A tryptophan in a helix near the C-terminus is the most distinctive residue at this site on the target, an AlpA family phage regulatory protein from Thiothrix sp. The binder is an antibody Fv. Every structure and binding outcome here is computed, not measured.

Target: MTHEENLNMDKLLKLRDVIEMTSLSKTEIYRRMAKGTFPKSCKLGDNCSRWKQSDIQAWISKQVSHG

Starting design: VH: QVQLPESGPRLVKPSETLSLTCSVSGESNNLYLLGVTWIRQHPGKGLEWIGNILFSRRTNYSPSLKTRLTISIDTSKNQFYLRLNSATAADTAVYYCARDNLAGRSRRHFILKMDVWGQGTTVTVSS VL: DIVMTQSPLSLPVTPGEPASISCRSSQSVLHSNGYNYLDWYLQKPGQSPQLLIYLASKRASGVPDRFSGSGSGTYFTLKISRVEAEDVGVYYCMQHRQPPHTFGQGTKVEIK

Numbering runs sequentially along each chain. Binder residues are labelled VH or VL, and the rest belong to the target. Each variant is compared with the reference, the best design so far.

### Position VH 31

The first variant has arginine in place of VH Leu31, a CDR-H1 residue resting against Met21 and Gln53. Predicted binding improves, and this becomes the reference. Arginine keeps both contacts, forms a salt bridge with Asp17 and hydrogen-bonds to Gln57 through its backbone, though VH Arg105 loses a bond to Thr22. Its long stem probably stands in for leucine while its tip reaches the acid.

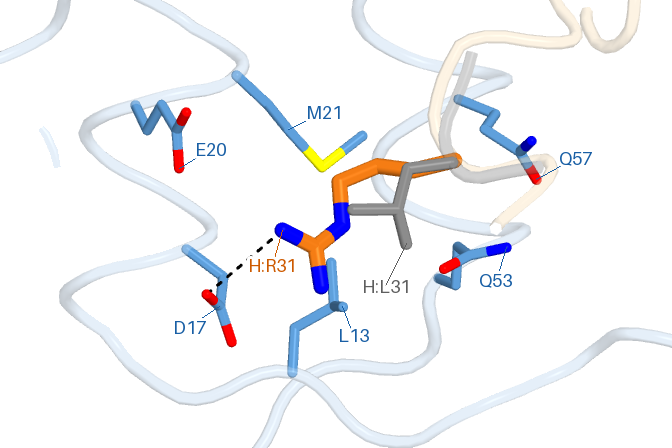
Arginine (orange) in place of VH Leu31 (gray), with target residues including Asp17, Met21 and Gln53 in blue. In every panel, a dashed line is a polar contact in that particular model; only those that persist from model to model count as bonds in the text.

### Positions VH 31 and 33

Next come tyrosine in place of VH Arg31, the partner of Asp17, and phenylalanine in place of VH Leu33, whose backbone bonds to Gln57. The pair diminishes modelled binding. Tyrosine lies against Leu13, Met21 and Gln53, and the backbone bonds survive. The missing salt bridge is a likely cost, but two things change at once.

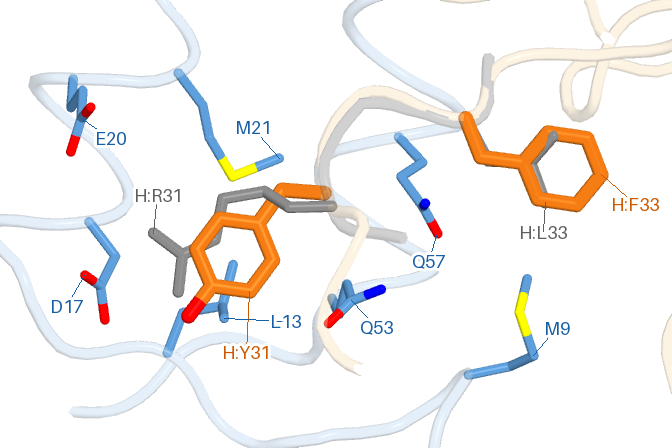
Tyrosine at VH 31 and phenylalanine at VH 33, with Leu13, Asp17, Met21 and Gln57.

### Position VH 105

Take tyrosine in place of VH Arg105, which hydrogen-bonds from CDR-H3 to Ser23 and the Glu20 backbone. The reference is predicted to remain by far the better binder. The variant cannot be placed reliably on the target, so I can only guess that a rigid ring fails to mimic arginine's flexible donors.

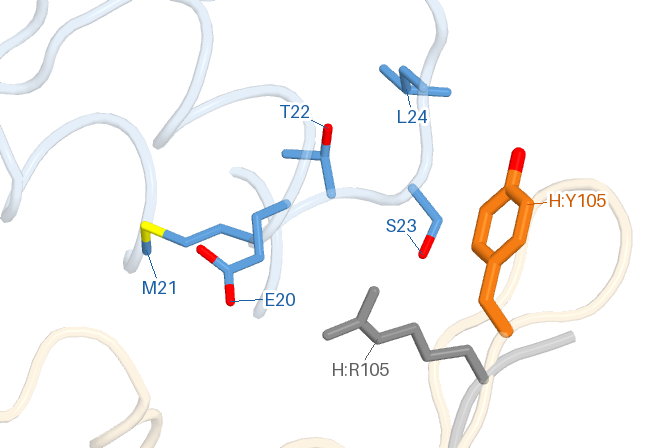
Tyrosine in place of VH Arg105, with Glu20, Thr22 and Ser23.

### Positions VH 33 and 55

This variant puts asparagine in place of VH Leu33 and tyrosine in place of VH Phe55, in CDR-H2. The leucine's backbone bonds to Gln57, and the phenylalanine covers Ser54, Gln57 and Ala58. Computed binding is about preserved, so the reference stays. Asparagine keeps the bond, which needs no particular side chain, and tyrosine touches only Gln57, suggesting the wider coverage is dispensable.

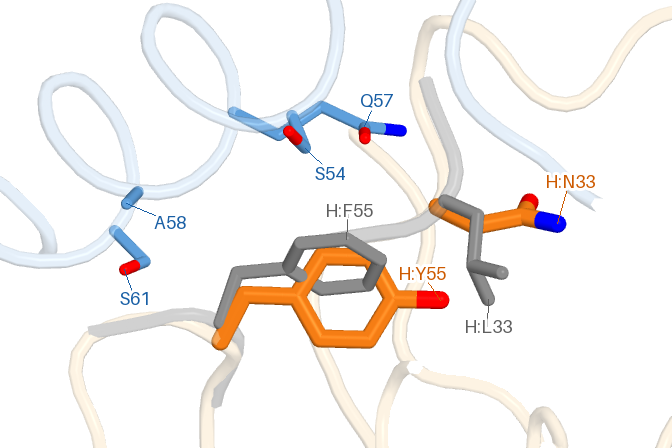
Asparagine at VH 33 and tyrosine at VH 55, with Ser54, Gln57 and Ala58.

### Positions VH 55 and 60

Here we have leucine in place of VH Phe55, on that same helix face, and tyrosine in place of VH Asn60, which hydrogen-bonds to His66. Predicted binding is essentially unaffected. Leucine retains Gln57, tyrosine meets Gly67, and VH Arg58 loses its bond to Val64. Either the lost contacts matter little or the changes offset each other.

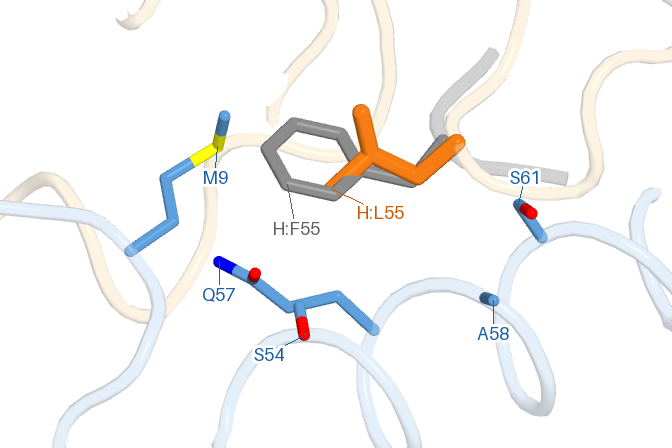
Leucine in place of VH Phe55, with Ser54, Gln57 and Ala58.

### Positions VH 32 and 55

Suppose we use serine in place of VH Tyr32, which leans on Met21, and arginine in place of VH Phe55, over Gln57 and its neighbours. The reference is expected to bind better. Serine only grazes Gln57, and although arginine hydrogen-bonds to that residue, VH Leu33 no longer does. Uncovering the hydrophobic Met21 may contribute, but the arginine could share the blame.

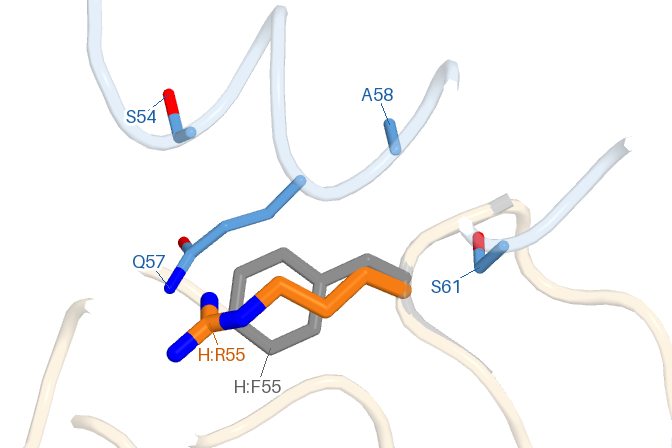
Arginine in place of VH Phe55, with Ser54, Gln57 and Ala58.

### Positions VH 31 and VL 96

The mutations are leucine in place of VH Arg31, paired with Asp17, and threonine in place of VL His96, which just brushes His66. Modelled binding is impaired. Threonine is equally peripheral, while leucine keeps Met21 and Gln53 but loses the salt bridge and the Gln57 bond. That mirrors the first variant and points to the arginine.

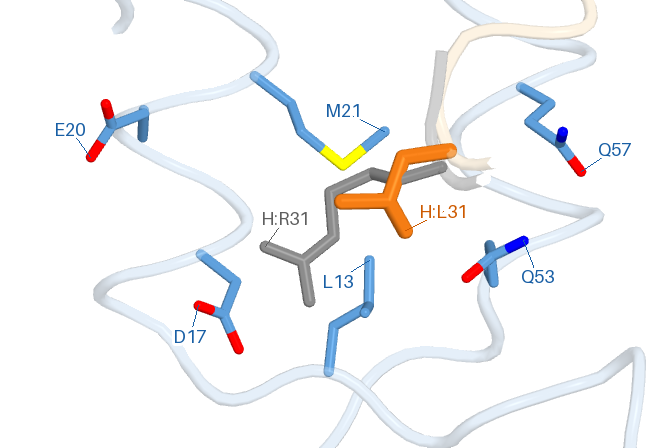
Leucine in place of VH Arg31, with Asp17, Met21, Gln53 and Gln57.

### Position VH 34

Now consider threonine in place of VH Leu34, which sits against Gln57 and Ile60. Predicted binding is diminished. Threonine touches Ser61 instead, and VH Phe55 and VH Ser56 lose packing on Ala58 and Ser61 respectively. A shorter, more polar side chain probably cannot fill the space beside Ile60.

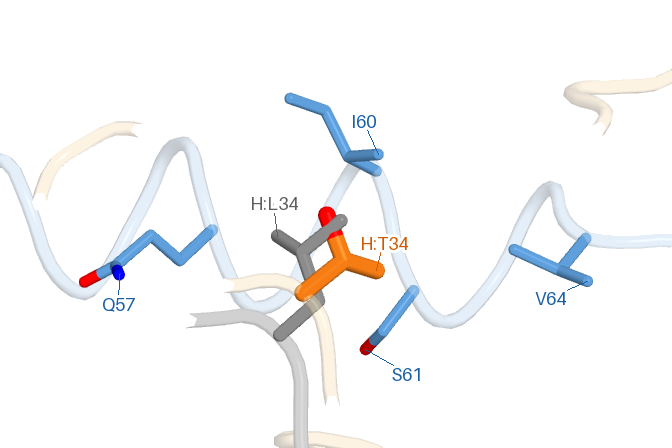
Threonine in place of VH Leu34, with Gln57, Ile60 and Ser61.

### Position VH 58

This one has methionine in place of VH Arg58, which hydrogen-bonds to His66 and the backbones of Lys62 and Val64. It is predicted to roughly match the reference. Methionine makes none of those bonds and only skims Ser61 and Gly67. Perhaps they are worth little because water can satisfy the same groups.

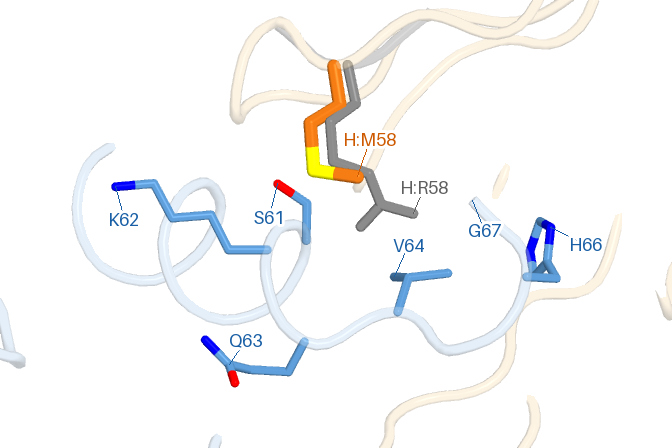
Methionine in place of VH Arg58, with Lys62, Val64 and His66.

### Positions VH 34 and 110

We try glutamine in place of VH Leu34, beside Gln57 and Ile60, and leucine in place of VH Phe110. That CDR-H3 residue nestles among Thr22, Trp59, Ile60, Gln63 and Val64, and pairs backbones with Gln63 and Ser65. Computed binding is severely impaired, and no trustworthy pose emerges. Both mutations plausibly weaken the hydrophobic contact around Ile60, though their effects cannot be separated.

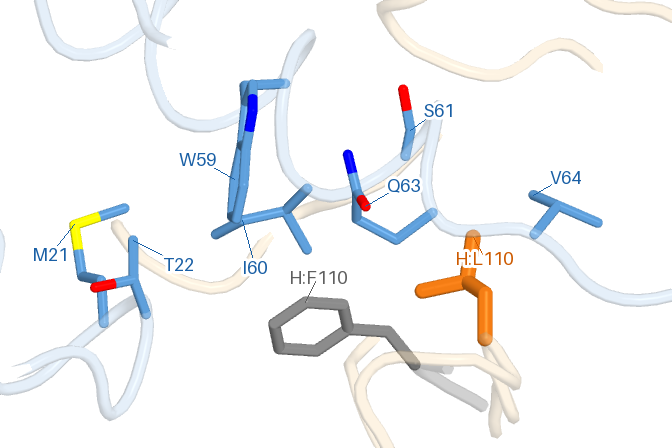
Leucine in place of VH Phe110, with Thr22, Trp59, Ile60 and Val64.

### Positions VH 58 and VL 37

Here lysine goes in place of VH Arg58, bonded to Lys62, Val64 and His66, and serine in place of VL Tyr37, which touches and hydrogen-bonds to Ser65. Predicted binding is little affected. Lysine hardly reaches Val64 and serine finds no lasting partner, so these contacts near the target's tail look expendable.

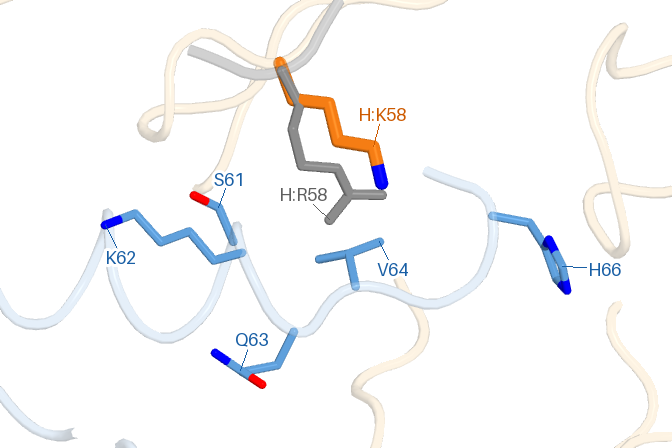
Lysine in place of VH Arg58, with Lys62, Val64 and His66.

### Position VL 99

Take threonine in place of VL Pro99, a CDR-L3 residue in marginal contact with His66. The variant is expected to bind about as well as the reference. Threonine only brushes His66 and Gly67, and is probably too small to add much.

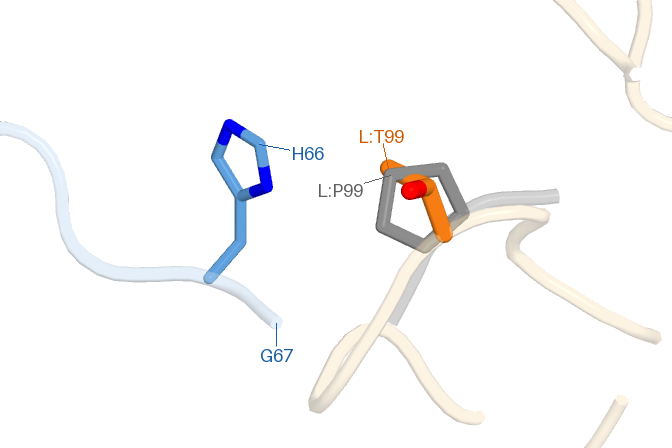
Threonine in place of VL Pro99, with His66 and Gly67.

### Positions VH 29 and 112

This variant has aspartate in place of VH Asn29, at the edge of Lys11, and methionine in place of VH Leu112, against Val64. Predicted binding improves, giving a new reference. Aspartate forms a salt bridge with Lys11, and methionine stays on Val64 while VH Leu54 leaves it. The charge pair is an appealing explanation, but neither mutation is tested alone.

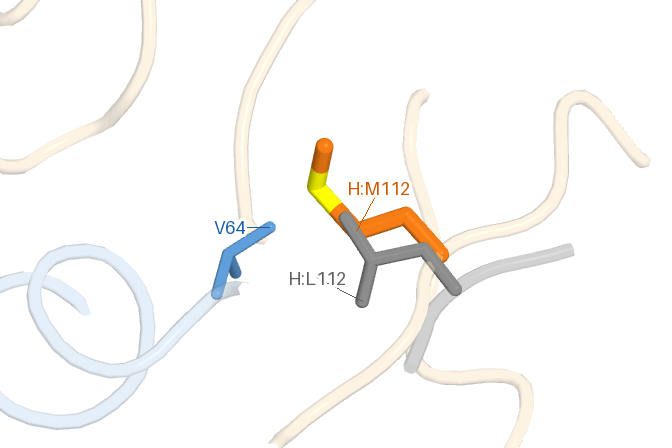
Methionine in place of VH Leu112, with Val64.

### Positions VH 113 and VL 99

Next are glutamate in place of VH Lys113, which has no stable target contact, and phenylalanine in place of VL Pro99, just touching His66. Modelled binding is enhanced, and both mutations carry forward. The ring lies against His66 and Gly67, VH Leu102 gains Ile60, and VL Tyr37 gains His66, while some hydrogen bonds to residues 63 to 65 go. Extra packing may outweigh those losses, although the glutamate, still without a partner, could help indirectly.

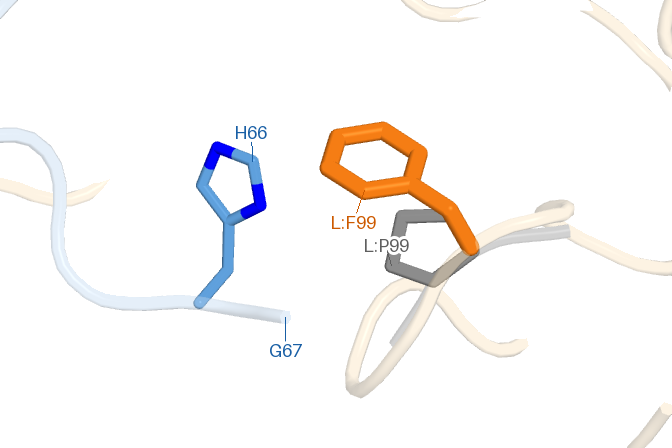
Phenylalanine in place of VL Pro99, with His66 and Gly67.

### Positions VH 34 and VL 97

Suppose glycine goes in place of VH Leu34, against Gln57 and Ile60, and isoleucine in place of VL Arg97, whose backbone pairs with Gly67. The reference is predicted to be much the better binder. Isoleucine keeps that pairing, but glycine only grazes Ser61, and VH Phe55 loses Ser54. As with threonine, removing the leucine looks the likelier problem.

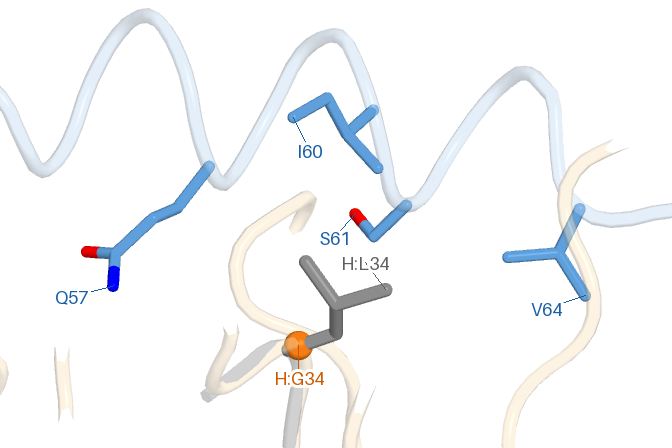
Glycine in place of VH Leu34, with Gln57, Ile60 and Ser61.

### Position VH 31

This variant has tryptophan in place of VH Arg31, which by now touches Met21 and bridges to both Asp17 and Glu20. Computed binding is greatly impaired. Tryptophan scarcely meets Met21 and Gln57, and VH Phe110 loses Thr22. Like leucine and tyrosine, it offers no charge to the acids, and its bulk may also fit poorly.

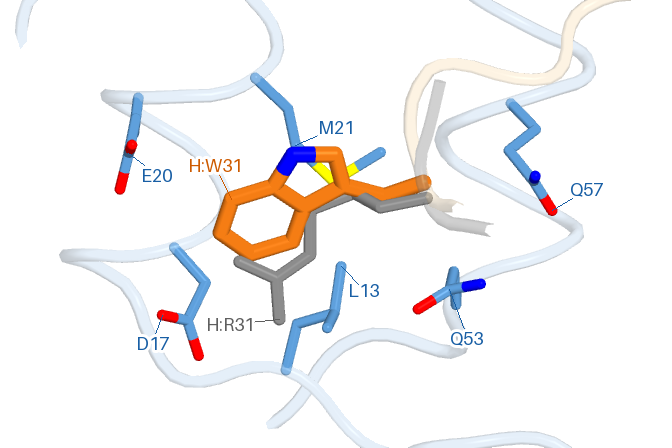
Tryptophan in place of VH Arg31, with Asp17, Glu20, Met21 and Gln57.

### Positions VH 33 and 112

Consider glutamine in place of VH Leu33, backbone-bonded to Gln57, and isoleucine in place of VH Met112, against Val64. Predicted binding is sharply diminished, with no dependable model of the complex. The contacts don't explain this. Since asparagine is tolerated at VH 33, I tentatively suspect isoleucine's branching close to the backbone.

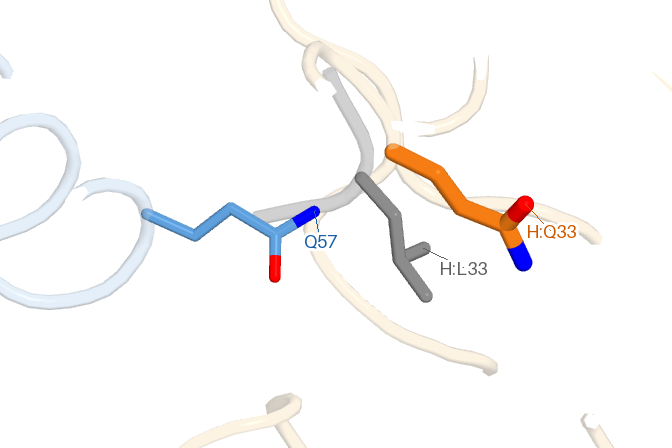
Glutamine in place of VH Leu33, with Gln57.

### What the target wants

The best design carries Asp29, Arg31, Met112 and Glu113 in VH and Phe99 in VL. It is predicted to bind far better than the start, with moderate confidence in the modelled interface.

Final design: VH: QVQLPESGPRLVKPSETLSLTCSVSGESDNRYLLGVTWIRQHPGKGLEWIGNILFSRRTNYSPSLKTRLTISIDTSKNQFYLRLNSATAADTAVYYCARDNLAGRSRRHFIMEMDVWGQGTTVTVSS VL: DIVMTQSPLSLPVTPGEPASISCRSSQSVLHSNGYNYLDWYLQKPGQSPQLLIYLASKRASGVPDRFSGSGSGTYFTLKISRVEAEDVGVYYCMQHRQFPHTFGQGTKVEIK

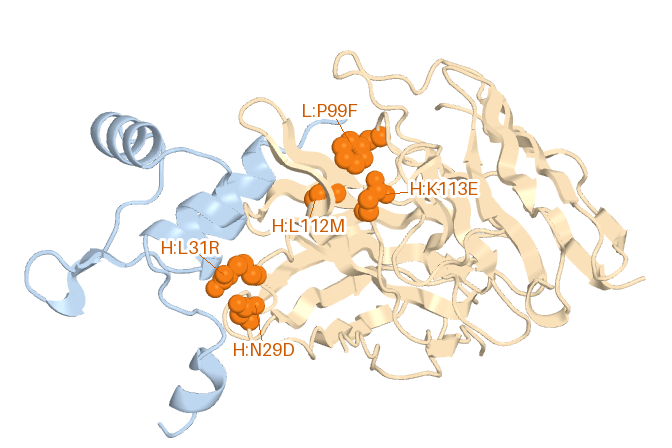
The final complex, with the target pale blue, the binder pale orange and side chains that differ from the start as orange spheres.

The predictions favor arginine at VH 31, facing Asp17 and Glu20 and lying across Met21, and arginine at VH 105 for the Glu20 backbone. They favor leucine at VH 34 and, on less isolated evidence, phenylalanine at VH 110, covering the hydrophobic patch around Trp59 and Ile60. CDR-H1 backbone bonds to Gln57 complete the core.

Support is more tentative for an aromatic at VH 32 on Met21, methionine at VH 112 on Val64, and phenylalanine at VL 99 on His66 and Gly67. The same goes for the acids at VH 29 and 113, neither of which has a firm target contact in the final model.

VH 58 and VL 37 look forgiving, and VH 55 accepts tyrosine or leucine. The predictions argue against uncharged residues at VH 31, tyrosine at VH 105, and small or polar residues at VH 34.